# A minibinder interface on a Sulfobacillus peroxiredoxin family protein

The target is a peroxiredoxin family protein from Sulfobacillus thermosulfidooxidans. The site is a mostly helical surface with adjoining loops, which a 73-residue minibinder meets through its helices 1 and 3. All structures and binding effects are computed, not measured.

Target sequence: MQKVAIIASGENIDSAYKVLNIANAAATMDVQVIVFCTFGGLQMLFKDPQYPMIPLLEPFQDRLKDIPTVKELRESAMEMGVTFIACQMTMDLMGISADDLVDGITTAGATAFMEEALDADSTITF

Starting binder: SNSEGGKKRYEKLALKANIFLAELDILFLVEEKKFKEAEEEYKKLMKKIDDEELKEKTKDFWKIAQKIIEKMN

Modelled complex:
Amino acid sequence: MQKVAIIASGENIDSAYKVLNIANAAATMDVQVIVFCTFGGLQMLFKDPQYPMIPLLEPFQDRLKDIPTVKELRESAMEMGVTFIACQMTMDLMGISADDLVDGITTAGATAFMEEALDADSTITF
Amino acid sequence: SNSEGGKKRYEKLALKANIFLAELDILFLVEEKKFKEAEEEYKKLMKKIDDEELKEKTKDFWKIAQKIIEKMN
Repeated sequence: MQKVAIIASGENIDSAYKVLNIANAAATMDVQVIVFCTFGGLQMLFKDPQYPMIPLLEPFQDRLKDIPTVKELRESAMEMGVTFIACQMTMDLMGISADDLVDGITTAGATAFMEEALDADSTITF
Repeated sequence: SNSEGGKKRYEKLALKANIFLAELDILFLVEEKKFKEAEEEYKKLMKKIDDEELKEKTKDFWKIAQKIIEKMN
């Protein structure tokens, strides 16, 4: 089975959509997917992910009602077996506890992520 | 591991997500004032959509983008 490792760090909603769309697509190809969520990338793991309105999207607010939410795409990815790792350092720095995140999230550091990523066929960062 | 339920959920979401990501790419081109390239990408996107409701919503997106282009000229 092929493996893809993704580092998700971007705080803007477009970064979250790119990560989750690629993670879902790889999972449909029966590829093992591991996503390391650090800094802004941790937001997609919250029970109710919240993103600030970026100026580029302000004229398109009605359009945003018609697209899948970050929560929906994450739920789809988790259902297909995508592994999400919450960066322990980010949680410590920002005062985030495991209770703030959805169930089923592994909390670990960069070393634990690299143990998985060293034998990945591809590593992608956003 | 992967599940059939997850694959069906993503299949329902994939067209809408792919359209949105393409629309973001078009808006990036507009922000860079690459207006012909933005219109070309819009036309390519429209050819890929076979759902009439989604086509109508993507046309509404482009109408808003065109108004933005007009203000930038």

Each variant is compared with the baseline, the best design up to that point. Replacements are always in the binder.

## Helix 3 and the N-terminal end

Lys57 to Arg with Ala65 to Gln, both in helix 3, makes a far poorer predicted binder. Lys57 forms a salt bridge with target Asp66, and Ala65 grazes target Phe60. The variant cannot be placed reliably on the target, so its contacts offer no explanation.

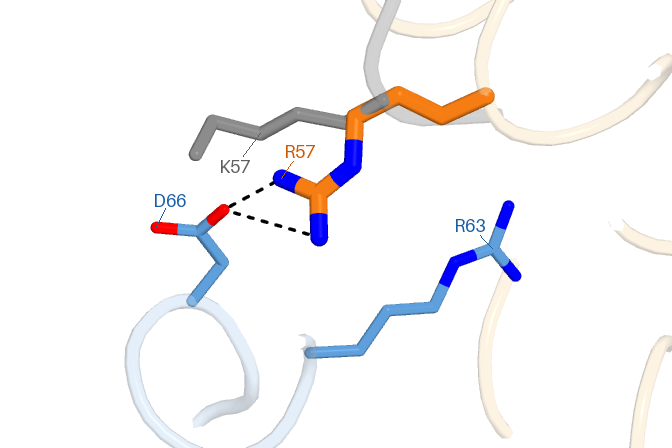
Lys57 to Arg near target Arg63 and Asp66, with the old side chain gray, the new one orange and target residues blue. Each close-up shows one of several predicted models, with close polar atoms joined by dashes; the text counts only contacts that most of the models share.

When Gly5 to Lys and Arg9 to His are modeled early in helix 1, the complex is stabilized. Lys5 rests against target Glu79, which glycine hardly reaches. His9 keeps the contact with target Ser76 and trades the Glu79 salt bridge for a hydrogen bond. A lysine beside this acidic residue may account for the gain, though its effect is not isolated. Both replacements enter the baseline.

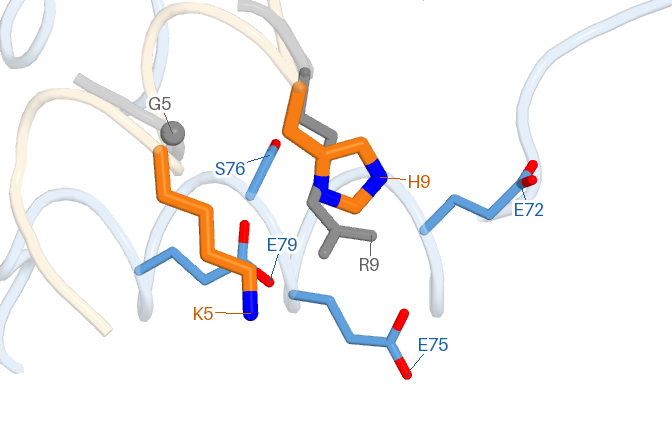
Arg9 to His and Gly5 to Lys near target Glu75, Ser76 and Glu79.

For Ser3 to Tyr in helix 1 with Lys57 to Ser in helix 3, predicted binding is up. Where Ser3 makes only glancing contact, Tyr3 lies against target Ala27 and Met80 and hydrogen-bonds to the backbone of Ala27, Thr28 and Glu79. Ser57 exchanges the Asp66 salt bridge for hydrogen bonds to target Arg63. These gains appear to outweigh the losses, which include binder Lys7's salt bridge to target Asp30. Both replacements are carried forward.

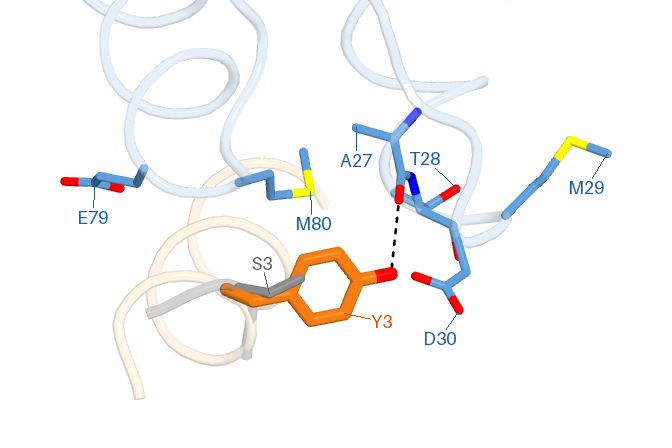
Ser3 to Tyr near target Ala27, Thr28, Glu79 and Met80.

## The middle of helix 1

Should Tyr10 to Ser and Lys16 to Phe be adopted, the target is expected to be held far more weakly. Tyr10 spans target Asn24, Thr28, Leu73 and Met80 and hydrogen-bonds to Asn21. Serine bonds to Asn24 and Ser76 but, of the nonpolar contacts, retains only Met80. Phe16 meets target Pro68 as lysine does, so the missing tyrosine ring is the likelier cause.

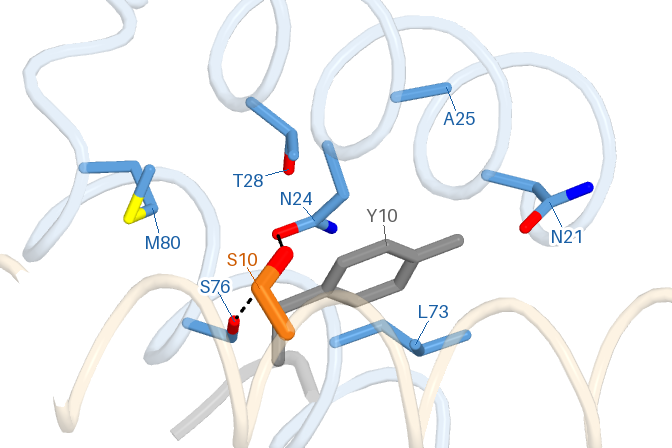
Tyr10 to Ser among target Asn21, Asn24, Thr28, Leu73 and Met80.

Introduced together, Leu21 to Gln and Leu24 to Arg are a large setback for predicted binding. Gln21 gains a hydrogen bond to target Asn21 but loses leucine's contact with Tyr17. Arg24 adds a salt bridge to target Asp14, while binder Phe20 loses target Leu57. The polar bonds apparently fail to replace close hydrophobic contact.

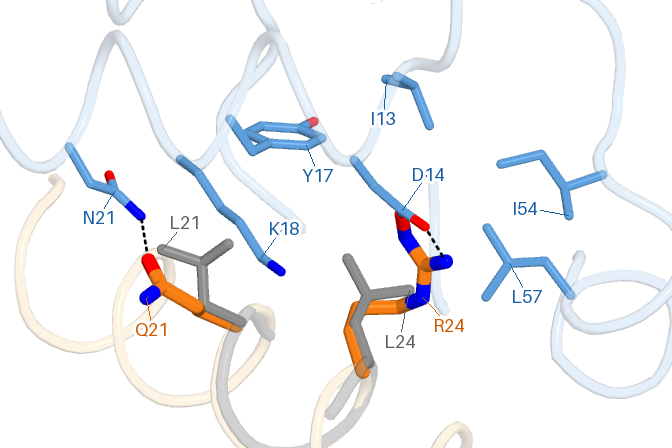
Leu21 to Gln and Leu24 to Arg near target Asp14, Tyr17, Asn21 and Leu57.

Leu13 to Gly with Asn18 to Glu seems, in the model, to strongly disfavor complex formation. Leu13 covers target Pro68, Glu72 and Leu73, whereas glycine only brushes Pro68 and may also loosen the helix. Glu18 lacks asparagine's hydrogen bond to target Asn21. Either loss could be responsible.

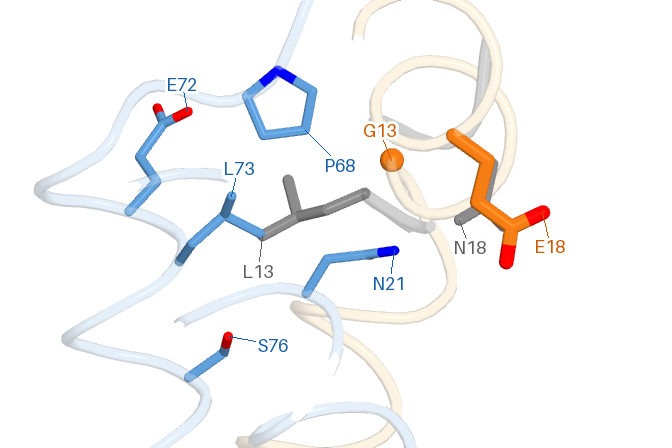
Leu13 to Gly and Asn18 to Glu near target Asn21, Pro68, Glu72 and Leu73.

Tyr10 to Ala with Glu31 to Asn, the latter far along the helix, makes a much poorer predicted binder. Asn31 preserves the contact with target Leu56, but Ala10 reaches only Met80. As with serine at position 10, binder Tyr3 loses its bonds to the target's Ala27 and Thr28 backbone, suggesting that Tyr10 also helps position the N-terminal end.

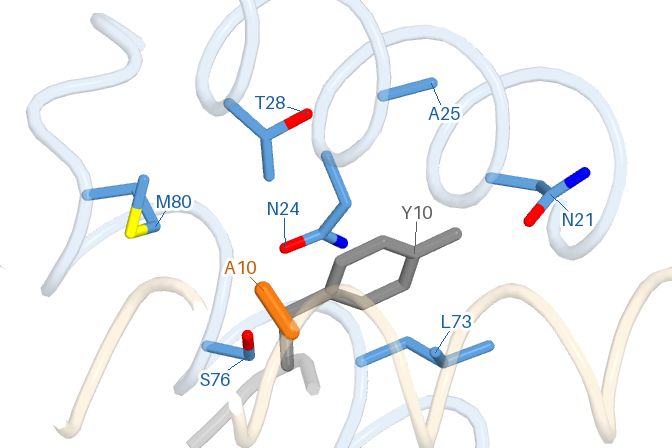
Tyr10 to Ala among target Asn21, Thr28, Leu73 and Met80.

## The flanks of helix 1

When Gly6 to Glu and Glu23 to Phe are modeled, the complex is greatly destabilized. Glu6 puts a negative charge beside target Glu79, where glycine sits with little contact, and binder Tyr3 loses its backbone bond to that residue. Phe23 reaches target Phe60 but gives up the salt bridge to Arg63. Crowding, repulsion and the lost charge pair may all contribute.

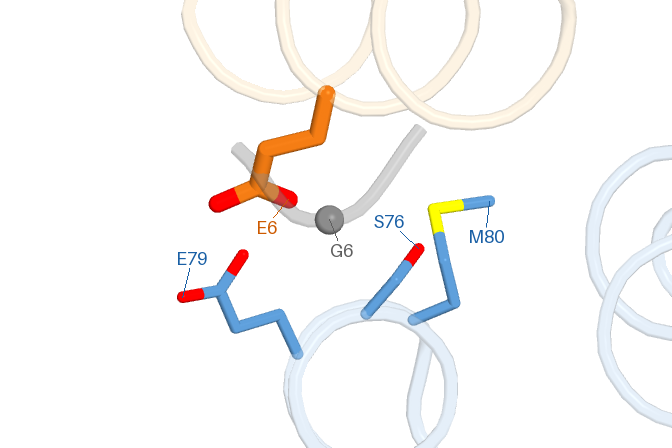
Gly6 to Glu beside target Ser76, Glu79 and Met80.

For Phe20 to Leu with Leu24 to Met, predicted binding is sharply down. Phe20 nestles among target Tyr17, Leu57, Leu64 and Ile67, and Leu24 lies against Asp14 and Leu57. The variant has no dependable modeled position, so a need for shape as well as hydrophobicity here is only a conjecture.

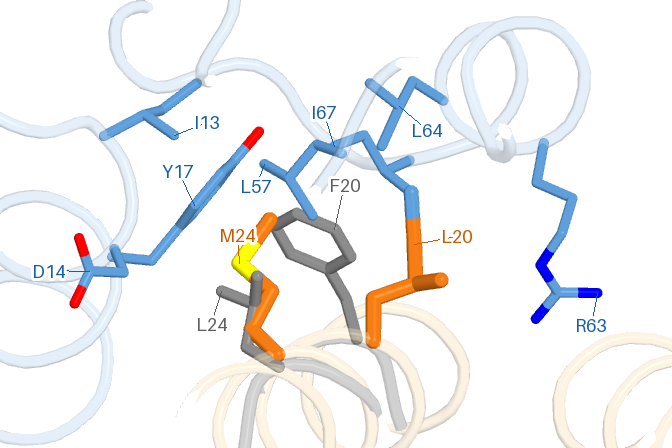
Phe20 to Leu and Leu24 to Met near target Tyr17, Leu57, Leu64 and Ile67.

With Leu13 to Ile and Phe28 to Ala, the target is expected to be held more weakly. Ile13, branched closer to the backbone, keeps target Pro68 and Leu73 but misses Glu72. Ala28 gives up phenylalanine's contacts with target Asp14 and Leu56. The two effects cannot be separated.

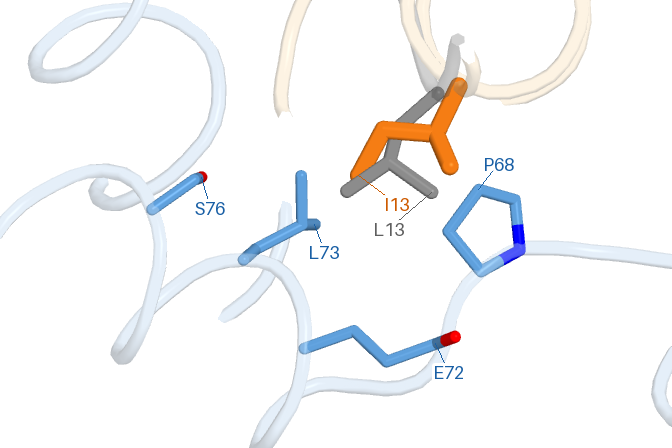
Leu13 to Ile near target Pro68, Glu72 and Leu73.

Leu24 to Ala with Leu27 to Val is a setback for computed binding. Ala24 keeps target Leu57 but no longer reaches Asp14. Val27 retains target Leu56 and Phe60 and adds Leu57, yet the smaller pair probably fills this surface less well.

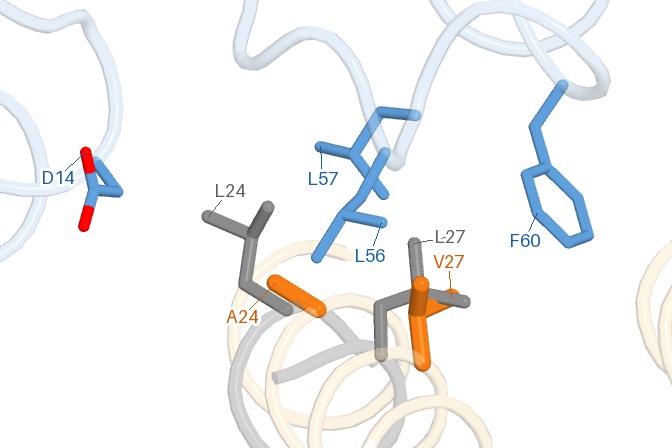
Leu27 to Val and Leu24 to Ala near target Asp14, Leu56, Leu57 and Phe60.

Lys7 to His with Glu31 to Arg appears to strongly disfavor the modeled complex. His7 still meets target Thr28, and Arg31 still meets Leu56. Binder Tyr3 loses target Ala27, but the contacts do not explain so large a decline.

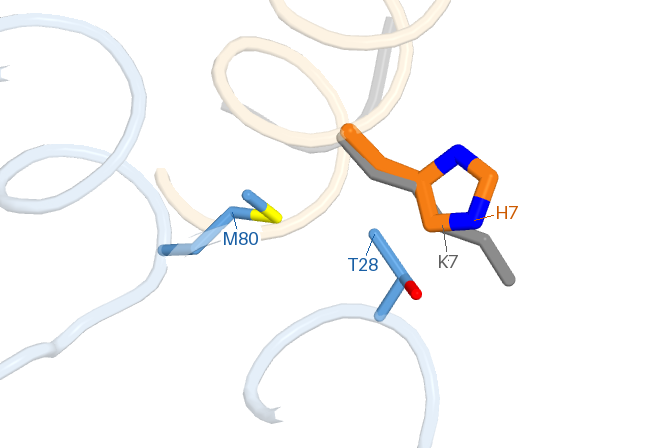
Lys7 to His near target Thr28 and Met80.

## Around target Glu79, Asn21 and Leu56

His9 to Arg with Ala17 to Thr, both in helix 1, makes a better predicted binder. The restored arginine replaces a hydrogen bond to target Glu79 with salt bridges to Glu75 and Glu79. Thr17 keeps alanine's contact with target Leu73 and adds Asn21. Better charge pairing and fuller contact may both help, and both replacements join the baseline.

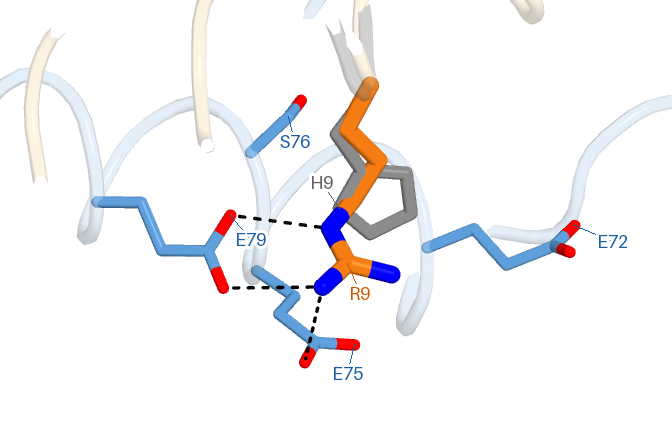
His9 to Arg near target Glu75, Ser76 and Glu79.

When Leu21 to Val in helix 1 and Ala65 to Tyr in helix 3 are modeled, the complex is destabilized. Val21 keeps target Tyr17 and Asn21 but falls short of Lys18, which forms a salt bridge with binder Asp25. Tyr65, like alanine, only skims target Phe60. Binder Phe20 loses target Leu57, as it does with Gln21, hinting that Leu21 supports its neighbor's fit.

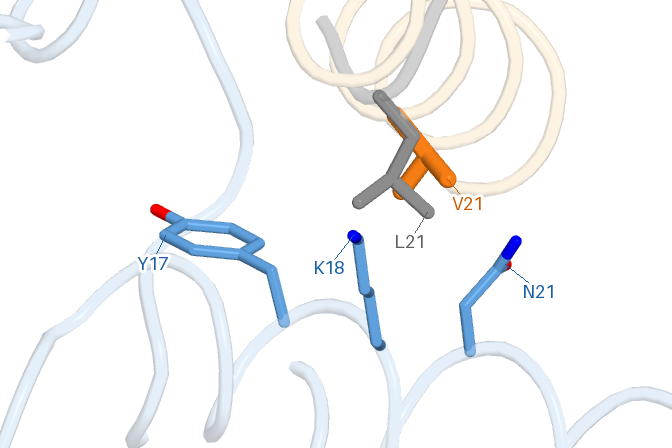
Leu21 to Val near target Tyr17, Lys18 and Asn21.

For Lys7 to Ala with Phe28 to Asn, on opposite flanks of helix 1, predicted binding is about flat, and the baseline stands. Ala7 keeps target Met80 but loses Thr28, and Asn28 retains little of the contact with target Leu56. Binder Tyr3 also loses target Ala27. These contacts seem to matter little, unless opposing effects cancel.

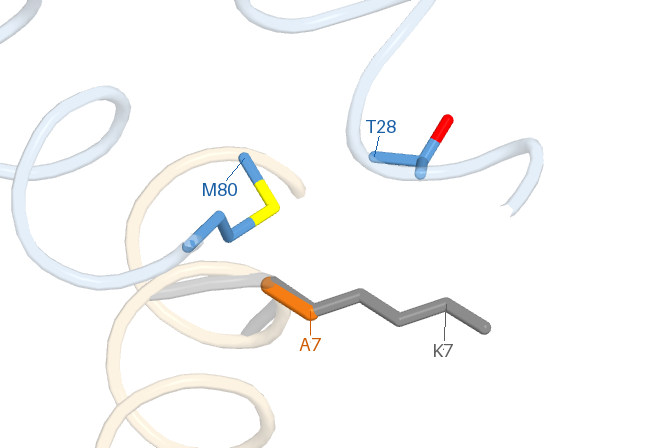
Lys7 to Ala near target Thr28 and Met80.

Should Gly6 to Asn and Phe28 to Leu be adopted in helix 1, the target is expected to be held far more weakly. Leu28 maintains the contact with target Leu56. Asn6 hardly engages the target, while binder Tyr3 loses Ala27, Met80 and its backbone bond to Glu79. Glu6 disturbs Tyr3 similarly, which suggests that even an uncharged side chain crowds this position.

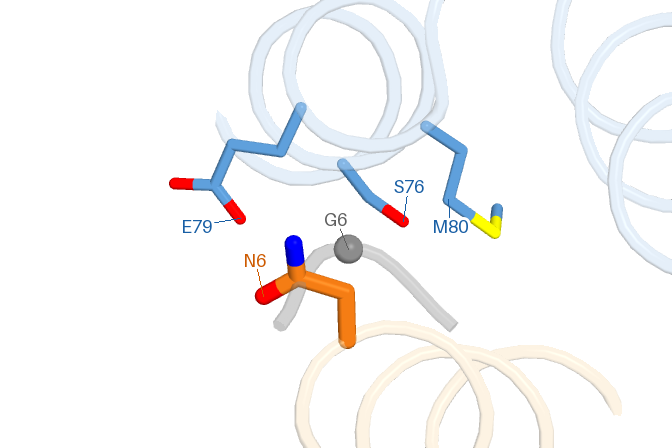
Gly6 to Asn beside target Ser76, Glu79 and Met80.

## The resulting interface

The best design carries Ser3 to Tyr, Gly5 to Lys, Ala17 to Thr and Lys57 to Ser, with Arg9 restored. Its interface is modeled with confidence, and its predicted binding is far better than the starting binder's.

Final binder: SNYEKGKKRYEKLALKTNIFLAELDILFLVEEKKFKEAEEEYKKLMKKIDDEELKESTKDFWKIAQKIIEKMN

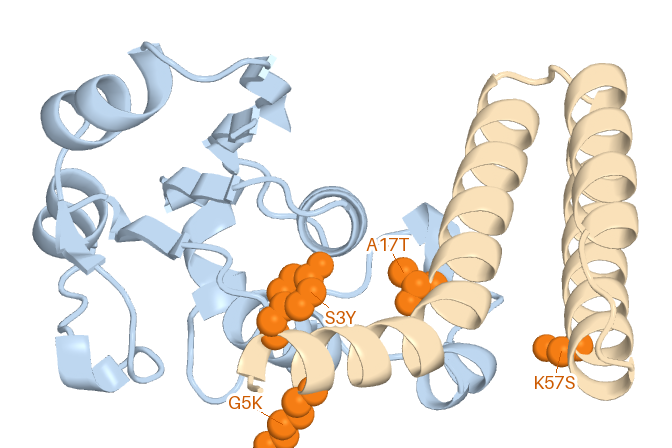
The final complex, with the target pale blue, the binder pale orange and side chains that differ from the start as orange spheres.

Because replacements come in pairs, preferences at single positions are inferences. The predictions favor a large hydrophobic face on helix 1: Tyr10 across target Thr28, Leu73 and Met80, Leu13 at Pro68, Phe20 among Tyr17, Leu57, Leu64 and Ile67, and leucines at binder positions 21, 24 and 27. They also favor Tyr3 beside target Ala27, basic Lys5 and Arg9 facing the Glu75 and Glu79 patch, and small polar Thr17 near Asn21. Binder Glu23 and Ser57 give target Arg63 polar partners, while helix 3's Phe61, Ile64 and Ile68 cover target Phe60.

The predictions argue against adding a side chain at binder Gly6, shrinking the central hydrophobic residues, or trading them for polar ones, even where a new hydrogen bond or salt bridge results.